A surface that mixes greasy side chains with acids and exposed backbone poses a double problem: a binder must cover the nonpolar parts without leaving the polar ones short of partners. Here that surface belongs to a DUF4286 family protein from Bacteroidales, and the binder is a nanobody. Structures and outcomes all come from computational prediction, not measurement. Numbering runs sequentially along each chain, without an antibody scheme.

Target: MAEKLVLNTSFHVDKSVEQEFLRWLGEDFLAGLKADGCPFEVEAVSRLLMTVEEGLASYAVRVAAPSLNLDEAVARWETYLSGERLGAMQQHLGNRMLFFTTPMEDIEL

Starting nanobody: QVQLVESGGGLVQVGGSLRLSCVVSGSVLYIHNLGWYRQAPGKRREMVADIMLAGATIYAGSVKGRFTISRDNAKKTSYLQMNNVKPEDTGVYYCRLVDPNIYWGQGTQVTVSS

In silico complex, binder last:
């Protein structure tokens, strides 16, 4: 594959739970990638300086798994997203944590 | 503009079944995560189920094994099959799309009666 496939997962979180979310993100969710045998590696975790709406903080988690094509990568990443780590946090936070994944391709100019 | 329209709500007996539908209309490039949330009077809106782009699902613990979320991408529709309903399932059910914007439906009432 000439181009680099990247999956960007955006999280929109209520500011009232932002610090709890960040601890979970680093200490549980992302730390779990290796422990759970997930083939994705984290390339960046970024805070968005502009948000979707007032009262929310937004974060982008950029991961790559170079050996997978688009359909395989999305399906495999969704397997991790649907696991117990995110599921428990989503149940705990309810609508105070929303997320979605956007597949992307790094290109050279 | 994007609109989400729920249907299928109503009265259902304890232990019964009901199927909710959410149709997405308007101009969206992708229909990413589709979700169902519910709100009982005096309570916070809570997640019920979420279904992702490739079909993976997440359920609230209180509904796992009883409710099933599905999607039909050709029809831009999400479904929530509610089986073995309990009084605690009573509330207004909202469909939600996240695609970088957050869109909510108007809600459909589900009332579980004994």
């Amino acid at each position: 594959m000439a181009e680099k496939l990247v999956l960007n997962t955006s999280f929109h979180v209520d500011k009232s739970v932002e610090q709890e979310f960040l601890r979970w993100l680093g200490e549980d969710f992302l730390a779990g990638l290796k422990a759970d045998g997930c083939p994705f590696e984290v390339e960046a975790v970024s805070r968005l300086l502009m948000t979707v709406e007032e009262g929310l903080a937004s974060y982008a988690v950029r991961v790559a798994a170079p050996s997978l094509n688009l359909d395989e990568a999305v399906a495999r990443w969704e397997t991790y997203l649907s696991g117990e780590r995110l599921g428990a946090m989503q149940q705990h936070l309810g609508n105070r944590m929303l997320f979605f994944t956007t597949p992307m391709e790094d290109i050279e100019l | 503009q994007v609109q989400l329209v729920e249907s299928g709500g109503g009265l259902v007996q304890v232990g019964g079944s009901l199927r909710l539908s959410c149709v997405v209309s308007g101009s969206v490039l992708y229909i990413h995560n589709l979700g169902w949330y519910r709100q009982a009077p005096g309570k916070r809106r809570e997640m019920v189920a979420d279904i992702m782009l490739a079909g993976a699902t997440i359920y609230a613990g209180s509904v796992k094994g009883r409710f099933t979320i599905s999607r039909d991408n050709a029809k831009k529709t999400s479904y929530l099959q509610m089986n073995n309903v309990k009084p605690e399932d009573t509330g207004v059910y909202y469909c939600r799309l996240v695609d970088p914007n957050i869109y909510w439906g108007q809600g459909t009432q589900v009332t579980v009666s004994s």

The binder's CDR1 and CDR3 meet a target strand carrying L98, F99 and F100, while CDR2 lies against the helix bearing target E78. Each trial makes substitutions in the reference, the best design so far.

Trial 1 combines H32P in CDR1 with N101Y in CDR3, and scoring suggests better binding. Proline keeps histidine's contact with target F100 but gives up its hydrogen bond to the target T101 backbone, which binder Y30 takes over. The new tyrosine grazes target V52, and binder D50 loses its bond to target Q90. Either substitution could be responsible, and both enter the reference.

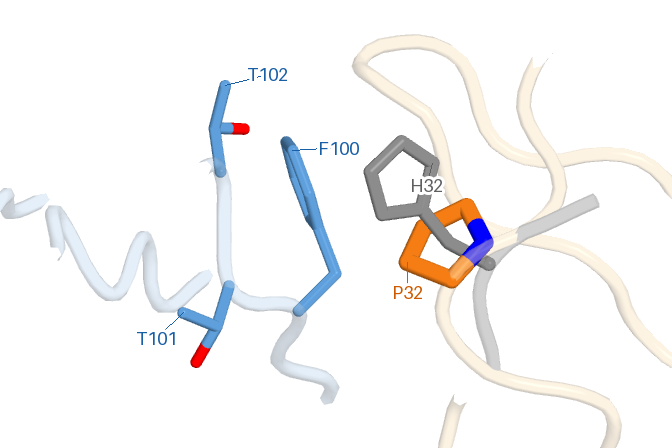
H32P beside target F100, T101 and T102, with the old side chain gray, the new one orange and target residues blue. Throughout, dashed lines are the polar contacts of just the one model drawn; the description keeps to bonds found in a majority of the models.

In trial 2, P32F with A54L in CDR2 yields a binder predicted to grip much less firmly. Phenylalanine still touches target F100, and leucine extends alanine's packing from target A75 to V74 and E78. However, binder Y30 and G55 lose their hydrogen bonds to target T101 and E78, so the added bulk may displace the loops.

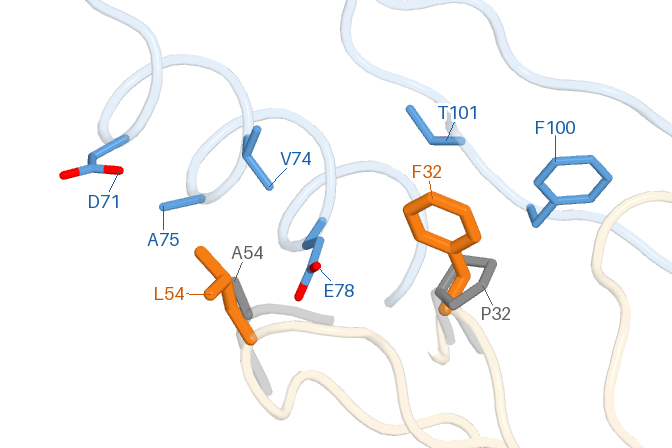
A54L and P32F near target V74, A75, E78 and F100.

Trial 3 introduces Y30D, P100N and Y101P, and the variant ranks far below the reference. Aspartate loses tyrosine's contacts with target T101 and P103. Asparagine only brushes target H12 and F100, where proline had a backbone hydrogen bond and packing, respectively, and position 101 loses touch with the target. Both loops give up contacts, so the blame cannot be assigned.

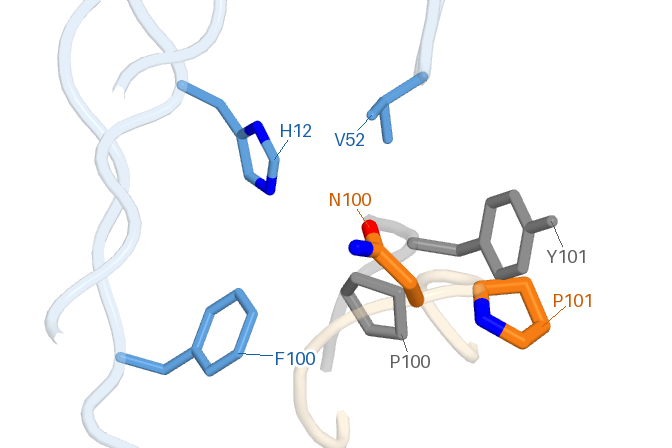
P100N and Y101P with target H12, V52 and F100.

For trial 4, with P32L, M52L and V98I, the predicted verdict is an impaired binder. L32 still meets target F100, but the Y30 bond disappears. In CDR2, leucine keeps methionine's packing on target E78, L81 and F99 while missing S82; in CDR3, isoleucine keeps target F100 but loses L98. Shape seems to matter even among nonpolar residues.

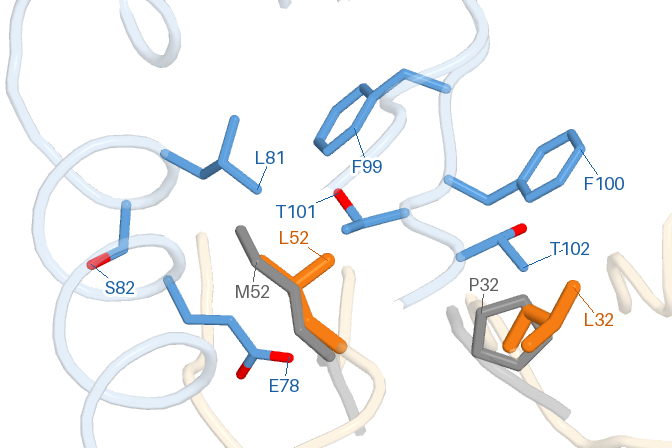
M52L and P32L against target E78, L81, S82, F99 and F100.

Trial 5 pairs N33D with L53M and is computed to be strongly destabilizing for binding. Asparagine's bond to the target F99 backbone and its packing on F100 give way to a negative charge near target E78, a plausible source of repulsion. Methionine keeps the backbone bond to E78 and reaches target P103, but binder Y30 and P32 lose contacts.

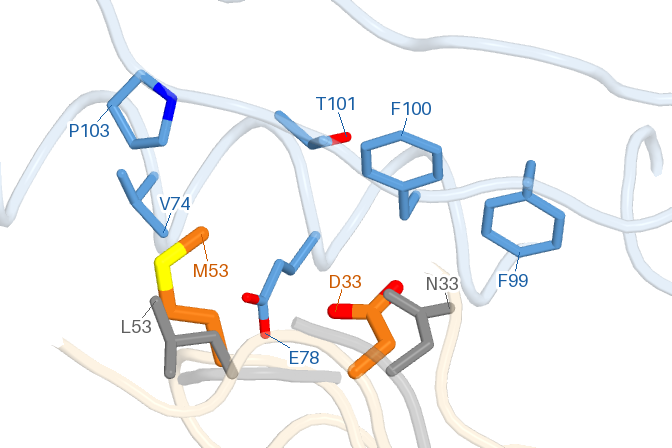
L53M and N33D near target E78, F99, F100 and P103.

Trial 6 tests D99A in CDR3 alone, and scoring points to tighter binding. Both residues only skim target F100, so the contacts do not explain the gain. Removing a charge beside an aromatic ring may lower the cost of shedding water. A99 is carried forward.

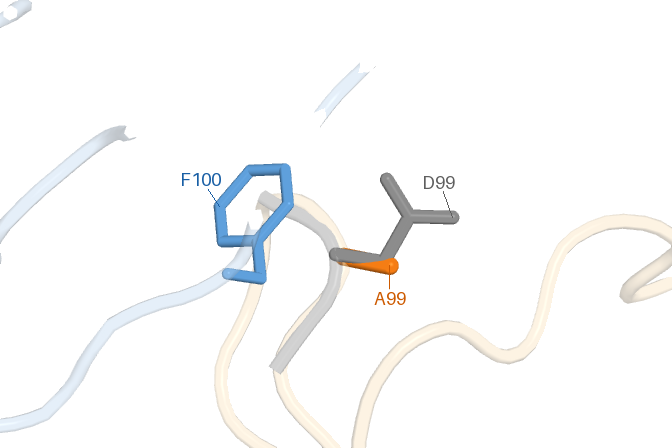
D99A next to target F100.

In trial 7, P32N gives a binder expected to hold less firmly. Asparagine packs on target F100 and bonds to the T101 backbone, and binder D50 regains target Q90. Yet Y30 loses its own bond to T101, and binder V98 leaves target L98. This isolated change supports proline, perhaps because its rigid ring positions Y30.

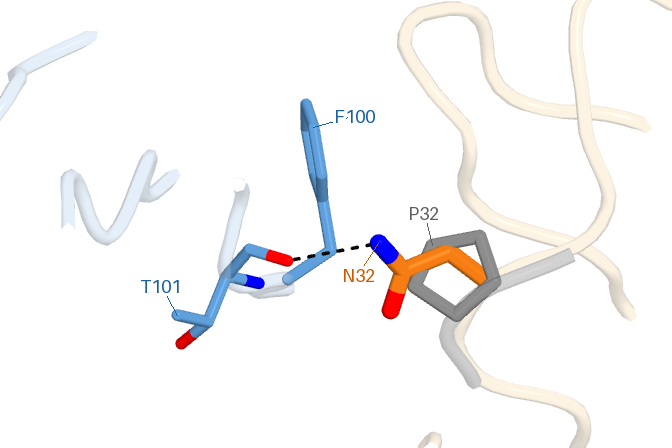
P32N with target F100 and T101.

Trial 8 brings together P32H, A54G and A56S, and scoring places it far below the reference. Histidine bonds to target T101 and adds packing on T102, again at the expense of the Y30 bond. Both CDR2 positions keep their backbone bonds to target E78, and serine adds a side-chain bond. Glycine may loosen the loop, though its effect is not isolated.

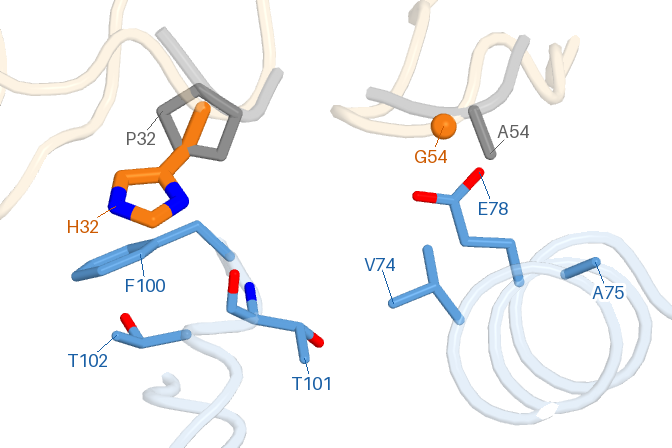
P32H and A54G near target E78, F100, T101 and T102.

Trial 9 makes V98W, and the prediction is a badly impaired binder. Tryptophan extends valine's packing on target L98 and F100 to H12 and F99. Meanwhile binder N33 loses its bond to target F99, and binder P100 loses both H12 and F100. The large ring probably pushes its neighbors away.

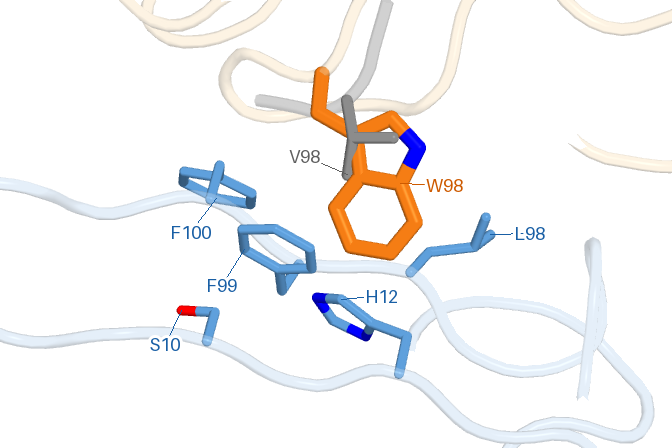
V98W among target H12, L98, F99 and F100.

Trial 10, P32W with I102F in CDR3, is modelled as highly unfavorable for binding. Tryptophan adds packing and hydrogen bonds at target T101 and T102, while phenylalanine touches target H12 and L98 as isoleucine did. The Y30 bond goes, as does packing by binder M52 on target F99 and binder V98 on target L98. New contacts again come at the cost of established ones.

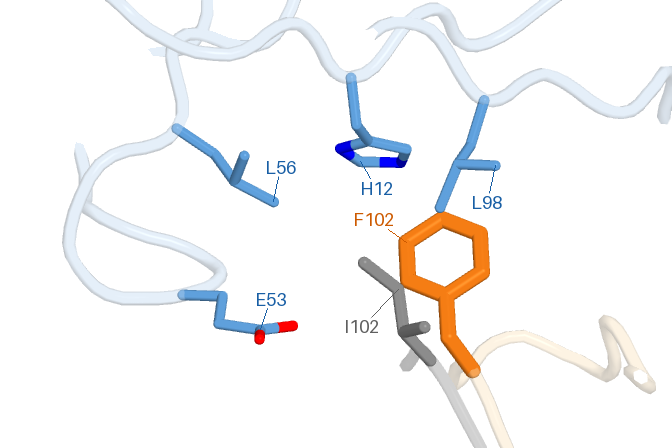
I102F beside target H12, E53 and L98.

Trial 11 combines L29D, V98T and I102T, and scoring suggests stronger binding. CDR1 position 29 has no steady target contact before or after. Binder T98 keeps target F100 but releases L98. Binder T102 trades packing on target H12 for backbone and side-chain hydrogen bonds to target E53, while still touching L98. Binder R96 replaces N33 in bonding to the target F99 backbone, and D50 regains target Q90. Threonine's hydroxyl and methyl plausibly suit this mixed patch, but the credit is shared, and all three substitutions join the reference.

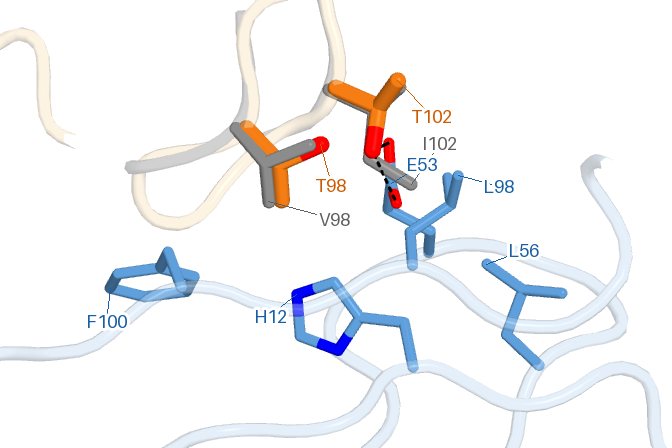
I102T and V98T with target H12, E53, L98 and F100.

In trial 12, N33Q, A99T and P100R yield a much weaker predicted grip. Glutamine packs on target F99, which asparagine now only grazes, and both new CDR3 residues make backbone bonds to target H12. But the packing of binder A99 and P100 on target F100 vanishes, along with binder R96's bond to F99. Uncovering the aromatic ring is a likely cost.

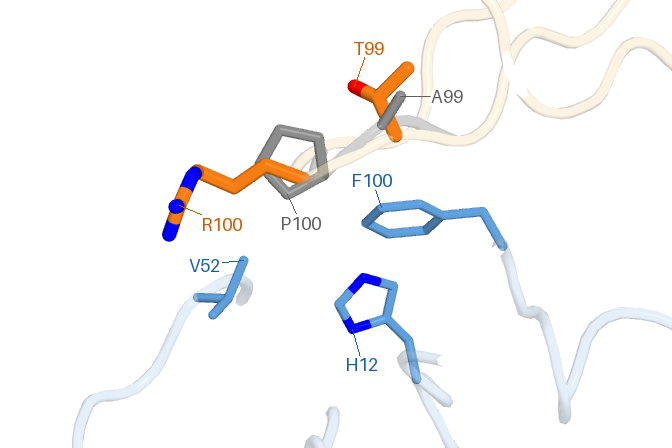
P100R and A99T near target H12, V52 and F100.

Trial 13 pairs L53I with T98L and lands far below the reference in the ranking. Isoleucine keeps the backbone bond to target E78, and leucine adds target L98 and F99 to threonine's contact with F100. Elsewhere, binder D50 loses target Q90 and binder M52 loses S82. As with tryptophan, extra bulk at 98 may shift the binder's seating.

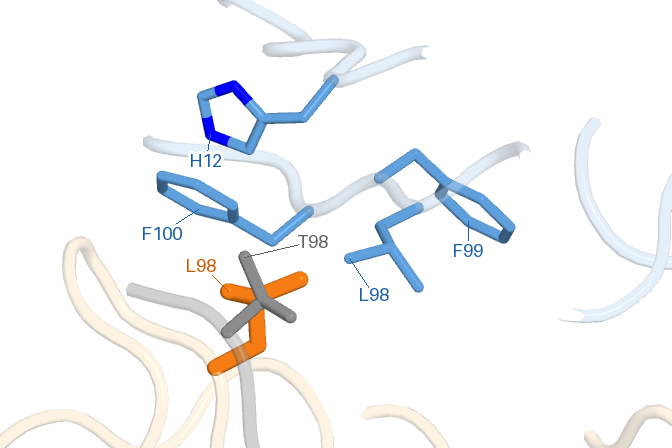
T98L against target H12, L98, F99 and F100.

For trial 14, I31V with L53Y, the computed verdict is a poorer binder. Neither residue at CDR1 position 31 steadily touches the target, and tyrosine retains leucine's backbone bond to target E78. The losses lie elsewhere, with binder D50, R96 and A99 releasing target Q90, F99 and F100, respectively, which suggests an indirect effect.

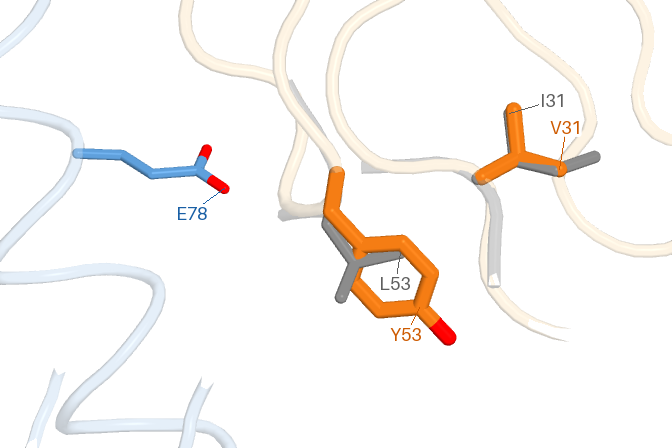
L53Y and I31V, shown with target E78.

Trial 15 combines I31V with A99N and is predicted to be about neutral for binding. Position 31 stays clear of the target, and asparagine packs on target F100 as alanine does, although binder R96 loses its bond to target F99. Since I31V is tolerated here, L53Y is the likelier cause of the previous decline. The reference stands.

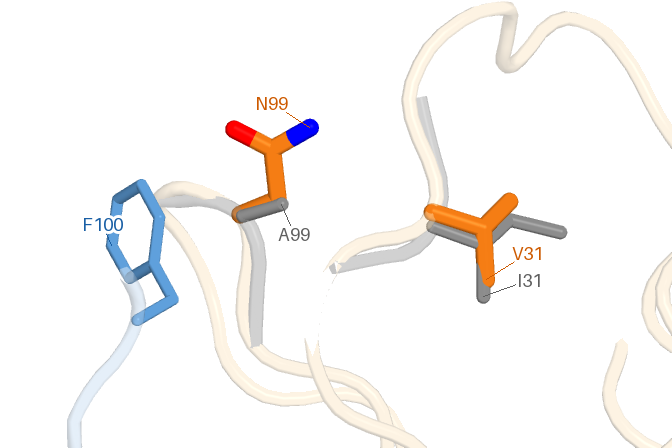
A99N and I31V, shown with target F100.

Trial 16 makes D50N, G55D and T102S, and scoring indicates far poorer binding. Each position loses its hydrogen bonding: N50 only brushes target Q90, D55 target E78, and S102 target E53. Serine also lacks threonine's methyl and loses the packing on target L98, while aspartate brings like charge toward E78. New bonds from binder Y30 and N33 apparently do not compensate.

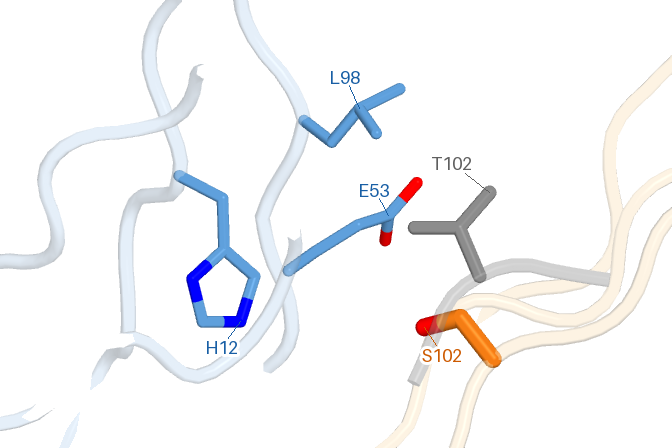
T102S beside target H12, E53 and L98.

In trial 17, A99N alone gives a binder expected to grip about as firmly as the reference. Packing on target F100 persists. Asparagine resembles aspartate in size, so the earlier gain from D99A plausibly reflects the loss of charge more than the loss of bulk. A99 stays.

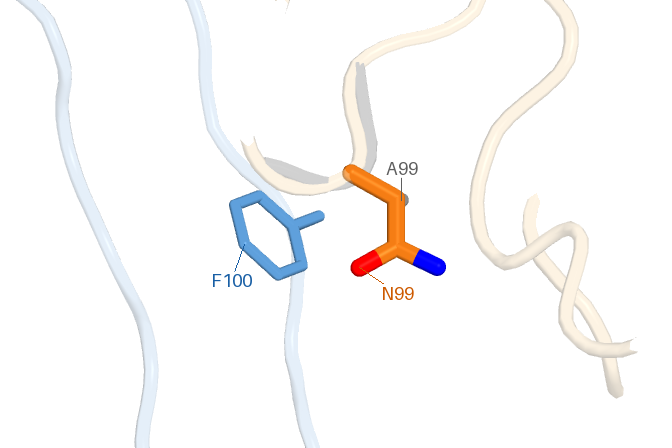
A99N next to target F100.

The overall best is the design from trial 11, carrying L29D, H32P, V98T, D99A, N101Y and I102T. It ranks far above the start, with a confidently predicted interface.

Final nanobody: QVQLVESGGGLVQVGGSLRLSCVVSGSVDYIPNLGWYRQAPGKRREMVADIMLAGATIYAGSVKGRFTISRDNAKKTSYLQMNNVKPEDTGVYYCRLTAPYTYWGQGTQVTVSS

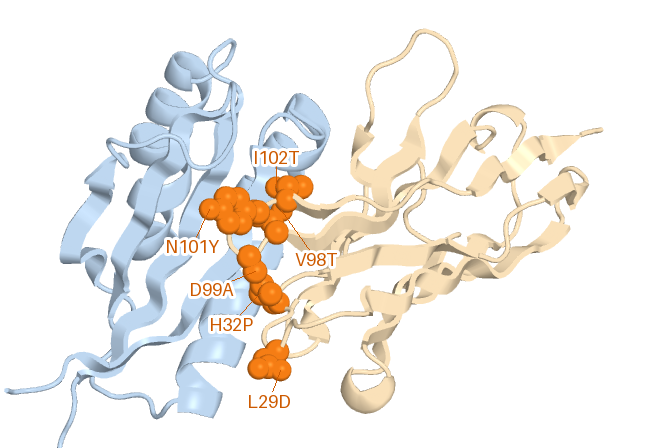
The final complex, with the target pale blue, the binder pale orange and side chains that differ from the start as orange spheres.

The predictions favor compact, uncharged side chains around target F100: proline at binder positions 32 and 100, threonine at 98, and alanine or asparagine at 99. The favored design meets the strand's backbone with hydrogen bonds from binder Y30 to target T101 and from binder R96 to target F99. Binder T102 bridges acidic E53 and nonpolar L98 on the target, while binder Y101 rests on target V52. In CDR2, flexible M52 packs between helix and strand, D50 bonds to target Q90, and the backbone of residues 53 to 56 holds target E78.

The predictions disfavor bulk at binder position 98, replacement of P32, and an acid at 99. On the less certain evidence of combined substitutions, they also argue against acids at 33 or 55, near target E78. Above all, they favor side chains that leave their neighbors' contacts intact over those that simply touch more of the target.